# Side-chain replacements in a minibinder against a DUF6843 protein

The target is a DUF6843 domain-containing protein from Flavobacteriaceae.

Target sequence: MPLERTVKYLIILTSILLFSCSNSATDTITLIPDGYTGPVKISLCDGKGKEEKLENGKRIYEIDTNGLLITKFKAEFGWQFNKYYYVKDNNRQEIRFLNFYDKDVKFDKDSVYVFGEQHSGTGSKTDSTGTYQTCPIITFYVGKYKNVEKKMHDLTMFSFKTTELINEK

Starting minibinder: MKIYDIDLEGKRYIVYVAKDENGKYPVKVSVGDVSQHFFNLSEDEVKKLLKNFKEFVEILEKFGFRLYRRR

Modelled complex:
Amino acid sequence: MPLERTVKYLIILTSILLFSCSNSATDTITLIPDGYTGPVKISLCDGKGKEEKLENGKRIYEIDTNGLLITKFKAEFGWQFNKYYYVKDNNRQEIRFLNFYDKDVKFDKDSVYVFGEQHSGTGSKTDSTGTYQTCPIITFYVGKYKNVEKKMHDLTMFSFKTTELINEK
Amino acid sequence: MKIYDIDLEGKRYIVYVAKDENGKYPVKVSVGDVSQHFFNLSEDEVKKLLKNFKEFVEILEKFGFRLYRRR
């Protein structure tokens, strides 16, 4: 290759690397009870809830049989990779993530997927004693990719039913 | 649960409004996979939010949609 092309590629690569470092978040592994289907809600309560658990530098989110986790982890901005597993007798079986925002996504109607994932920032709750901040949450549905409108409705209602405050006053 | 689909300045906002057992209104405002939750709103507060949605979103975008994830 000509020397001028090589220098141009090095400049471009250096620029890309500099931008990539500013938006990283910790990768995650979410563990779901075998046989669970339904909505899931992870409350990231920054010092409140279940102890922070790491595995090879990745966050472990252990979901209970009600589809819930309240964890001491703080919500993070940035790029991350997420893996989802059913857990049975210390064995993990991966659940595929289905990005239903992708127009070309293909799926097996009889397979279980994780879909409809959303991240909510710090919320608010007001009562007669004041305004309080609610924990950031991650929500998604685990199940077959059918009746999606109803499942997303159920997921949203689920996200409303249990709220955790960051700071109690 | 009521769902409002609002196009505003090139973005599609979905607003979910429910009524809880105490007669208060939990609300979720979302754009794609990012959202924000507001709990214990009164009926009048929900009406004001919807009537003044552009102003509300300008505040929300400035201070509320900072949490995101990507694959």

Every structure and binding effect described here is computed, and none has been measured.

1. Ser35→Ala, applied to the starting binder, is predicted to yield a tighter binder. Position 35 lies in the binder's fourth strand, whose backbone pairs with the target's His119 and Gly121. Alanine keeps that pairing and gives up the serine's hydrogen bond to the target's Ser120, while new contacts appear elsewhere with the target's Thr126 and Leu10. A hydroxyl must shed water to enter an interface, and this one may not repay the cost. This variant becomes the template.

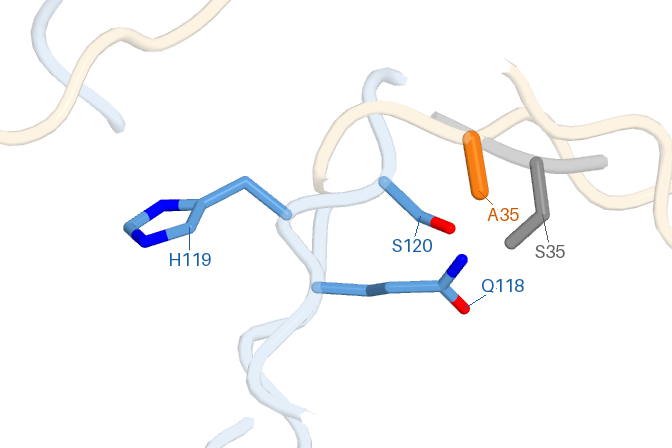
Ser35→Ala beside Gln118, His119 and Ser120, with the old side chain in gray, the new one in orange and the target's residues in blue. Dashes in these pictures mark polar contacts in a single prediction; only those that persist from model to model count as bonds in the text.

2. If Ser30→Asp were made, binding would probably be compromised. Serine, in the third strand, only grazes the target's Gln118, whereas aspartate hydrogen-bonds to it. There are other gains too, but the binder's His37 loses contact with the target's Ile137. That loss, or the cost of bringing a charge into the interface, may outweigh the new bonds. Ser30 stays.

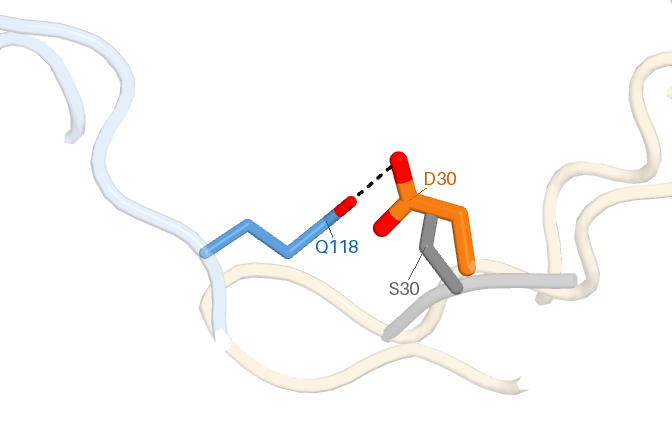
Ser30→Asp next to the target's Gln118.

3. What Pro26→Leu does, in the prediction, is sharply reduce binding. Both side chains rest against the target's Phe160, so the trouble seems to lie elsewhere: the binder's His37 loses its backbone pairing with the target's Ser124, and contacts with the target's Lys125 and Leu10 disappear. Proline restricts the backbone, and I suspect it shapes this loop in a way that keeps the neighboring strands in place. The template keeps it.

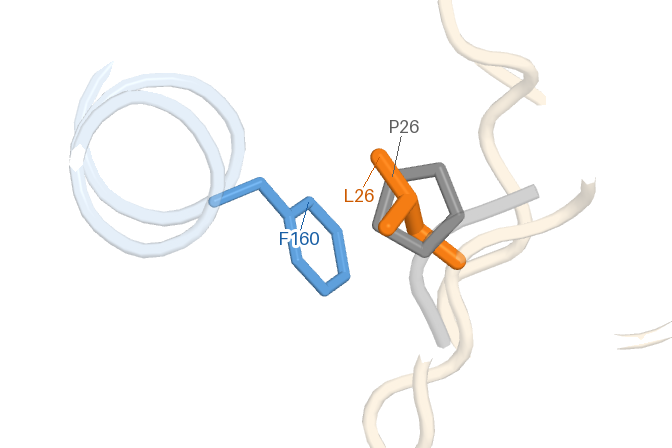
Pro26→Leu against the target's Phe160.

4. Given Asp33→Asn + Asn40→Gly, the model would expect improved binding. Asparagine at loop position 33 does what aspartate did, leaning on the target's Tyr101 and pairing through its backbone with His119. Glycine at 40 gives up contact with the target's Lys125 and a hydrogen bond to the backbone of Thr126, which it now just brushes. Removing a charge near the target's Glu117 could help, as could a more flexible loop at 40, but the two cannot be separated. Both enter the template.

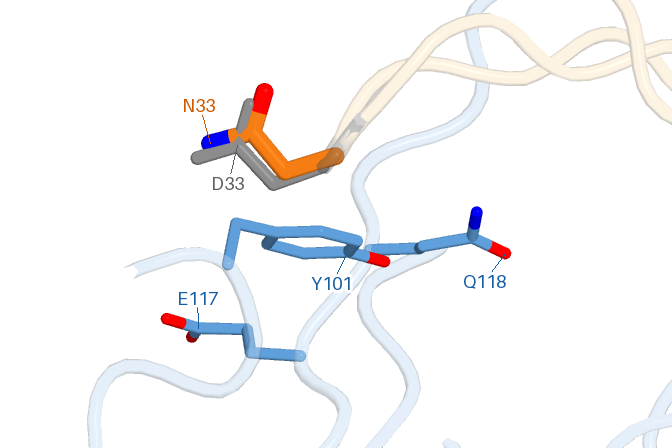
Asp33→Asn with the target's Tyr101, Glu117 and Gln118.

5. Ala18→Ile + Phe38→Glu is predicted to yield a far looser binder, with a placement too uncertain for its contacts to be read. In the template, Ala18 nestles in a loop against the target's Met157 and Phe160, and Phe38, in the fourth strand, hardly reaches the target's Ser124. Isoleucine may crowd the first site, or glutamate may unsettle the strand. Neither is tested alone, and neither is kept.

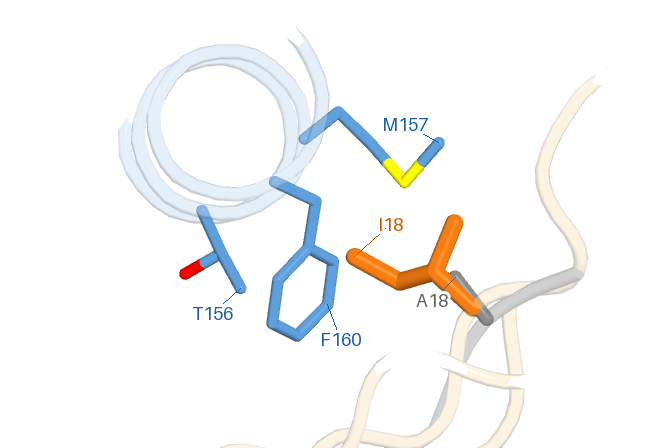
Ala18→Ile near the target's Thr156, Met157 and Phe160, with the variant laid onto the earlier design's pose.

6. If Asn33→Gly + His37→Arg were made, binding would probably be severely compromised. Glycine keeps the backbone pairing with the target's His119 but loses Tyr101. His37, in the fourth strand, hydrogen-bonds to the target's Ser120 and Ser159, pairs with the Ser124 backbone and lies against Ile137 and Phe160. Arginine reaches the backbones of Cys135 and Ser159 and keeps Ile137, but loses Ser120, Ser124 and Phe160. A long, charged chain looks a poor substitute for a ring here, though the glycine may share the blame. The template is unchanged.

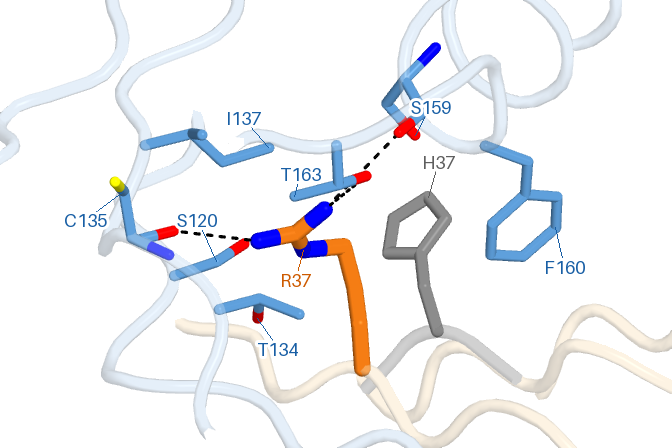
His37→Arg among the target's Ser120, Thr134, Cys135, Ile137, Ser159, Phe160 and Thr163.

7. What Ala35→Ser does is reduce predicted binding. Restoring the original residue brings back the hydrogen bond to the target's Ser120, along with a backbone bond to Gly121 that the current template lacks. The preference for alanine thus holds in a second background, even though serine makes more hydrogen bonds. Ala35 stays.

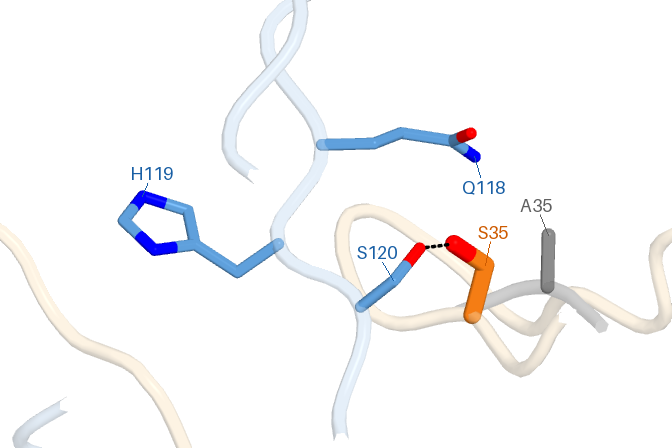
Ala35→Ser beside the target's Gln118, His119 and Ser120.

8. Given Lys28→Gln, the model would expect greatly diminished binding. From the third strand, lysine lays its aliphatic stem along the target's Thr156 and Phe160 and hydrogen-bonds to both Gln118 and Thr156. The shorter, neutral glutamine holds Gln118 and Phe160 but loses Thr156 altogether. Lysine seems to bridge the target's strand and helix, and it is retained.

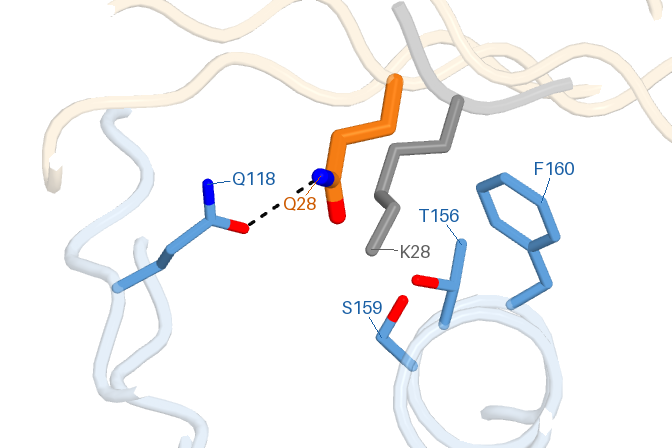
Lys28→Gln with the target's Gln118, Thr156, Ser159 and Phe160.

9. Gln36→Pro yields a much looser binder in the prediction. Glutamine sits against the target's Gly121 and hydrogen-bonds to the backbone of Thr122, while proline only skims Ser120 and Thr122. Next door, the binder's His37 loses its bond to Ser120, and new contacts with the target's Gln118 do not compensate. Proline lacks an amide hydrogen and fits poorly in a β-strand, so it probably distorts the segment that pairs with the target. Gln36 remains.

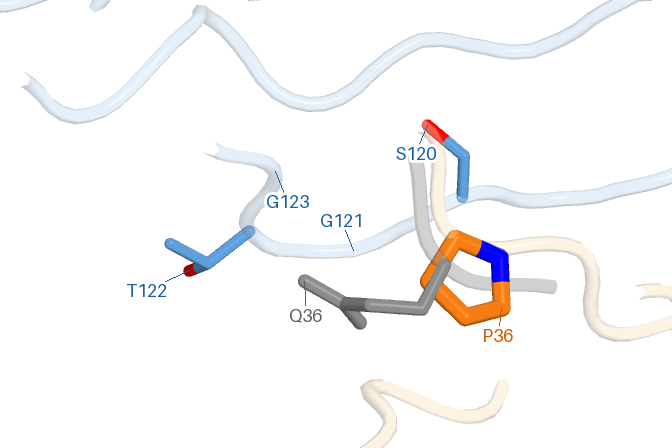
Gln36→Pro along the target's Ser120, Gly121, Thr122 and Gly123.

10. If Arg66→Lys were made, binding would probably be about the same. Arginine, in a loop near the binder's C-terminus, lies against the target's Phe77, and lysine finds no lasting partner. That contact appears to contribute little. With nothing gained, the template keeps arginine.

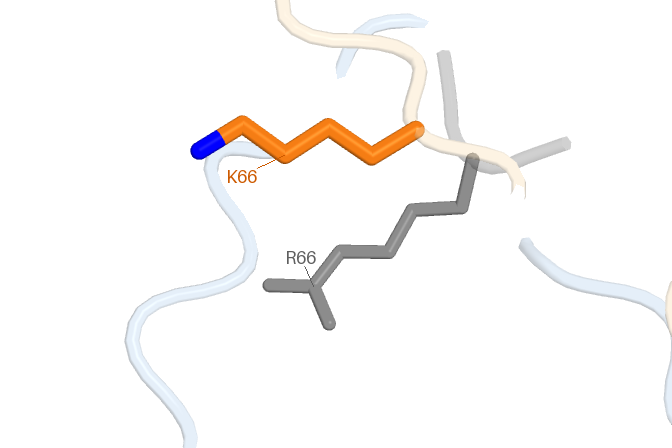
Arg66→Lys, with the old binder laid onto the new pose and no target residue close enough to draw.

11. What Lys28→Thr does, by the calculation, is drastically reduce binding. The variant cannot be placed reliably on the target, so I would not interpret its contacts. Threonine suits a strand, but it is presumably too short to span the target's Gln118, Thr156 and Phe160 as lysine does. Lys28 stays.

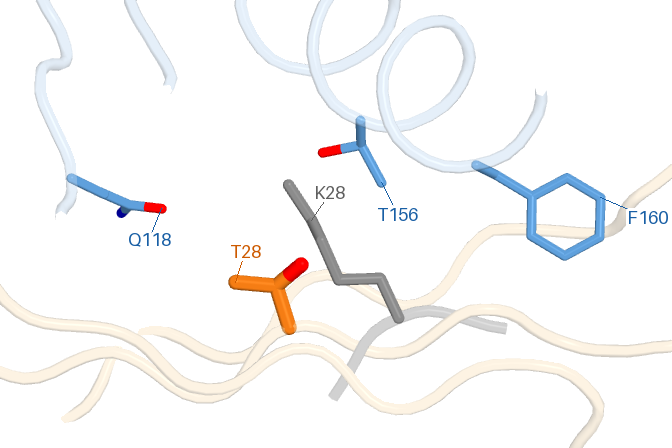
Lys28→Thr near the target's Gln118, Thr156 and Phe160.

12. Given Arg70→Ile, the model would expect essentially unaltered binding. Arginine in the binder's tail has no stable contact with the target. Isoleucine makes glancing contact with the target's Gln80, Asn82, Glu117 and His119, and the binder's Arg66 picks up the target's Cys21. These polar neighbors probably offer a hydrophobic side chain little to bury itself against. The replacement is not carried forward.

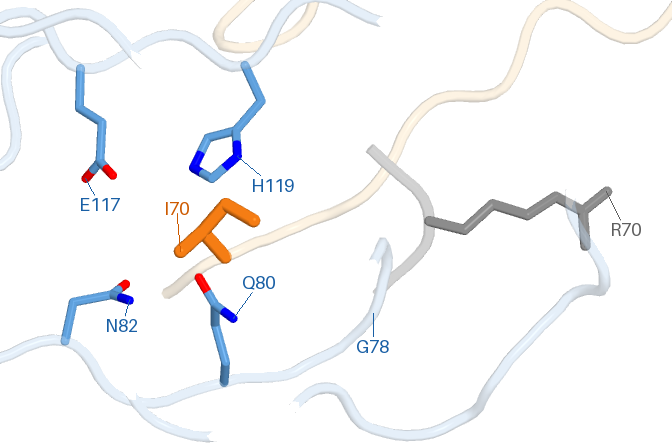
Arg70→Ile near the target's Gly78, Gln80, Asn82, Glu117 and His119, with the old binder laid onto the new pose.

13. Val27→Thr + Gln36→Lys is predicted to yield a looser binder. At position 27, in the third strand, either residue is only marginally in touch with the target's Phe160. Lysine at 36 loses the close fit against the target's Gly121 and the bond to the Thr122 backbone, as proline did. That is the more visible loss, but a polar threonine could also weaken the binder's own fold. Both are dropped.

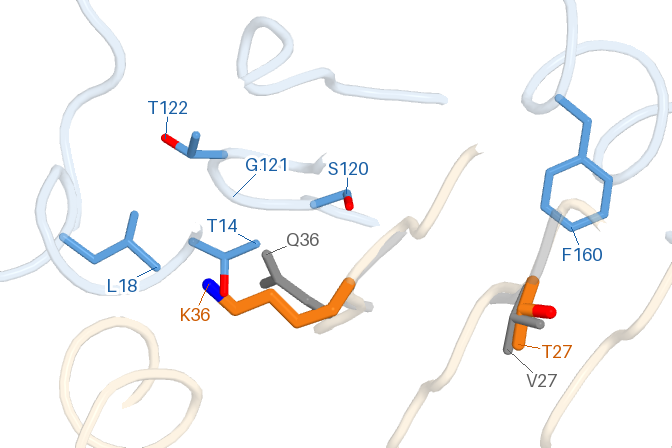
Val27→Thr + Gln36→Lys with the target's Thr14, Leu18, Ser120, Gly121, Thr122 and Phe160, the old binder laid onto the new pose.

14. If Phe38→His were made, binding would probably be little affected. Histidine turns a faint contact with the target's Ser124 into a hydrogen bond, and the binder's Ala35 gains contact with the target's Gln118. A bond at the rim of the interface may simply replace one to water. The template keeps Phe38.

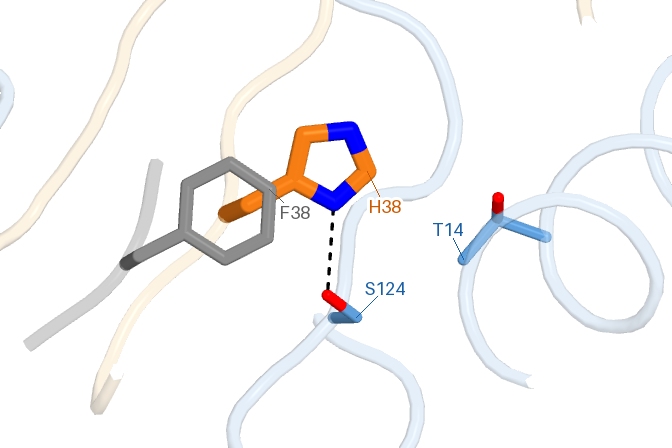
Phe38→His near the target's Thr14 and Ser124.

15. What Val34→Ile does is leave predicted binding about as it was. Valine, in the fourth strand, grazes the target's Gln118 and His119, and isoleucine grazes only His119. Both are β-branched residues that suit a strand, and the extra carbon apparently finds nothing to fill. Val34 stays.

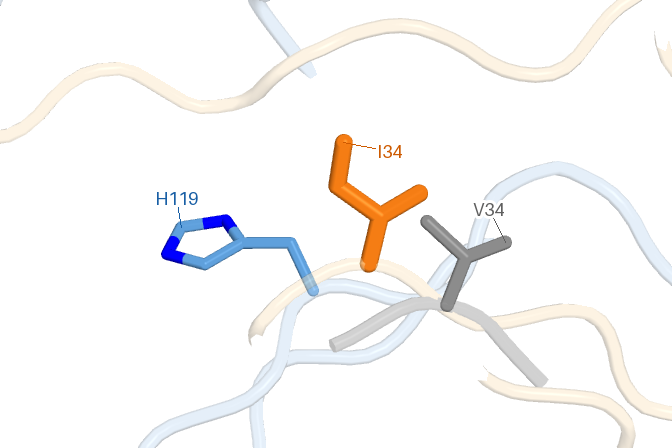
Val34→Ile beside the target's His119.

16. Given His37→Tyr, the model would expect improved binding. Tyrosine preserves the backbone pairing with the target's Ser124, the hydrogen bond to Ser159 and the contacts with Ile137 and Phe160. It trades the hydrogen bond to Ser120 for close packing against that residue. The larger ring probably fills this partly hydrophobic site better while still offering a polar group to Ser159. This variant becomes the template.

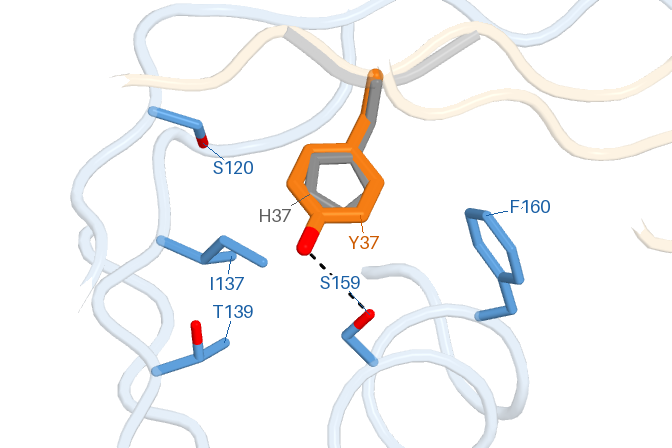
His37→Tyr among the target's Ser120, Ile137, Thr139, Ser159 and Phe160.

17. Lys28→Leu is predicted to yield a looser binder. Leucine keeps the hydrophobic contact with the target's Phe160 but loses Thr156 and the hydrogen bond to Gln118, so nonpolar bulk seems to do only part of lysine's job. The penalty is milder than for glutamine, which keeps more of the contacts. The contacts do not explain that order, and the templates differ. Lys28 is retained.

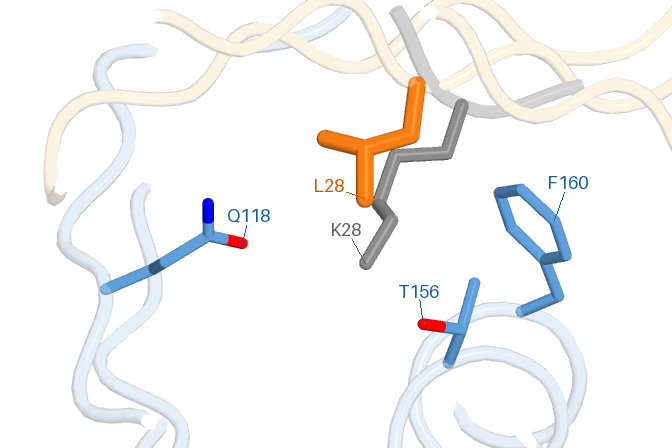
Lys28→Leu with the target's Gln118, Thr156 and Phe160.

The best design overall is variant 16, which carries Asp33→Asn + Ser35→Ala + His37→Tyr + Asn40→Gly. It is predicted to bind far better than the starting design, and its interface is modelled with confidence.

Final minibinder: MKIYDIDLEGKRYIVYVAKDENGKYPVKVSVGNVAQYFFGLSEDEVKKLLKNFKEFVEILEKFGFRLYRRR

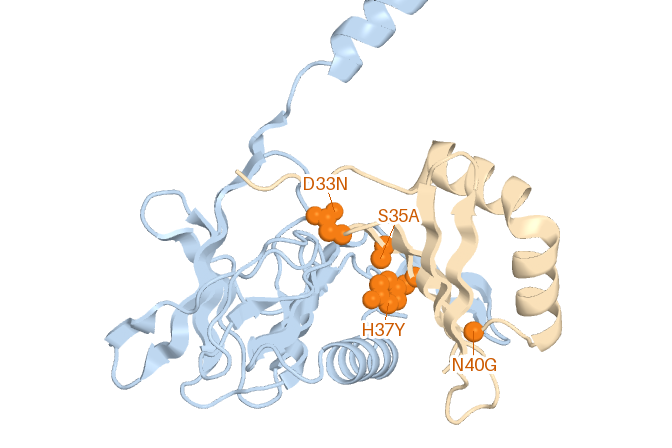
The final complex, with the target in pale blue, the binder in pale orange and the side chains that differ from the start as orange spheres.

For this target, the predictions favor a binder that pairs its backbone with the target's His119, Ser124 and Thr126, here through residues 33, 35, 37 and 39. Alongside that pairing, the binder's Tyr16, Ala18, Pro26, Lys28, Tyr37 and Phe39 gather around the target's Phe160, and Met1 covers more of the same helix.

On the binder, position 37 does best with an aromatic ring that can also hydrogen-bond to the target's Ser159. Position 28 favors lysine, with a long stem for packing and a tip that bonds to the target's Gln118 and Thr156. Alanine is preferred to serine at 35, proline to leucine at 26, and glutamine is the best residue tried at 36. Asn33 and Gly40 are supported only as a pair.

The predictions argue against proline in the pairing strand, shorter side chains at 28 and aspartate at 30. Isoleucine at 18, glutamate at 38 and arginine at 37 are suspect, though each is tested only with a second replacement. The changes tried at 34, 66 and 70 make little difference, and an added hydrogen bond, as at 30, 35 or 38, is not enough by itself to improve predicted binding.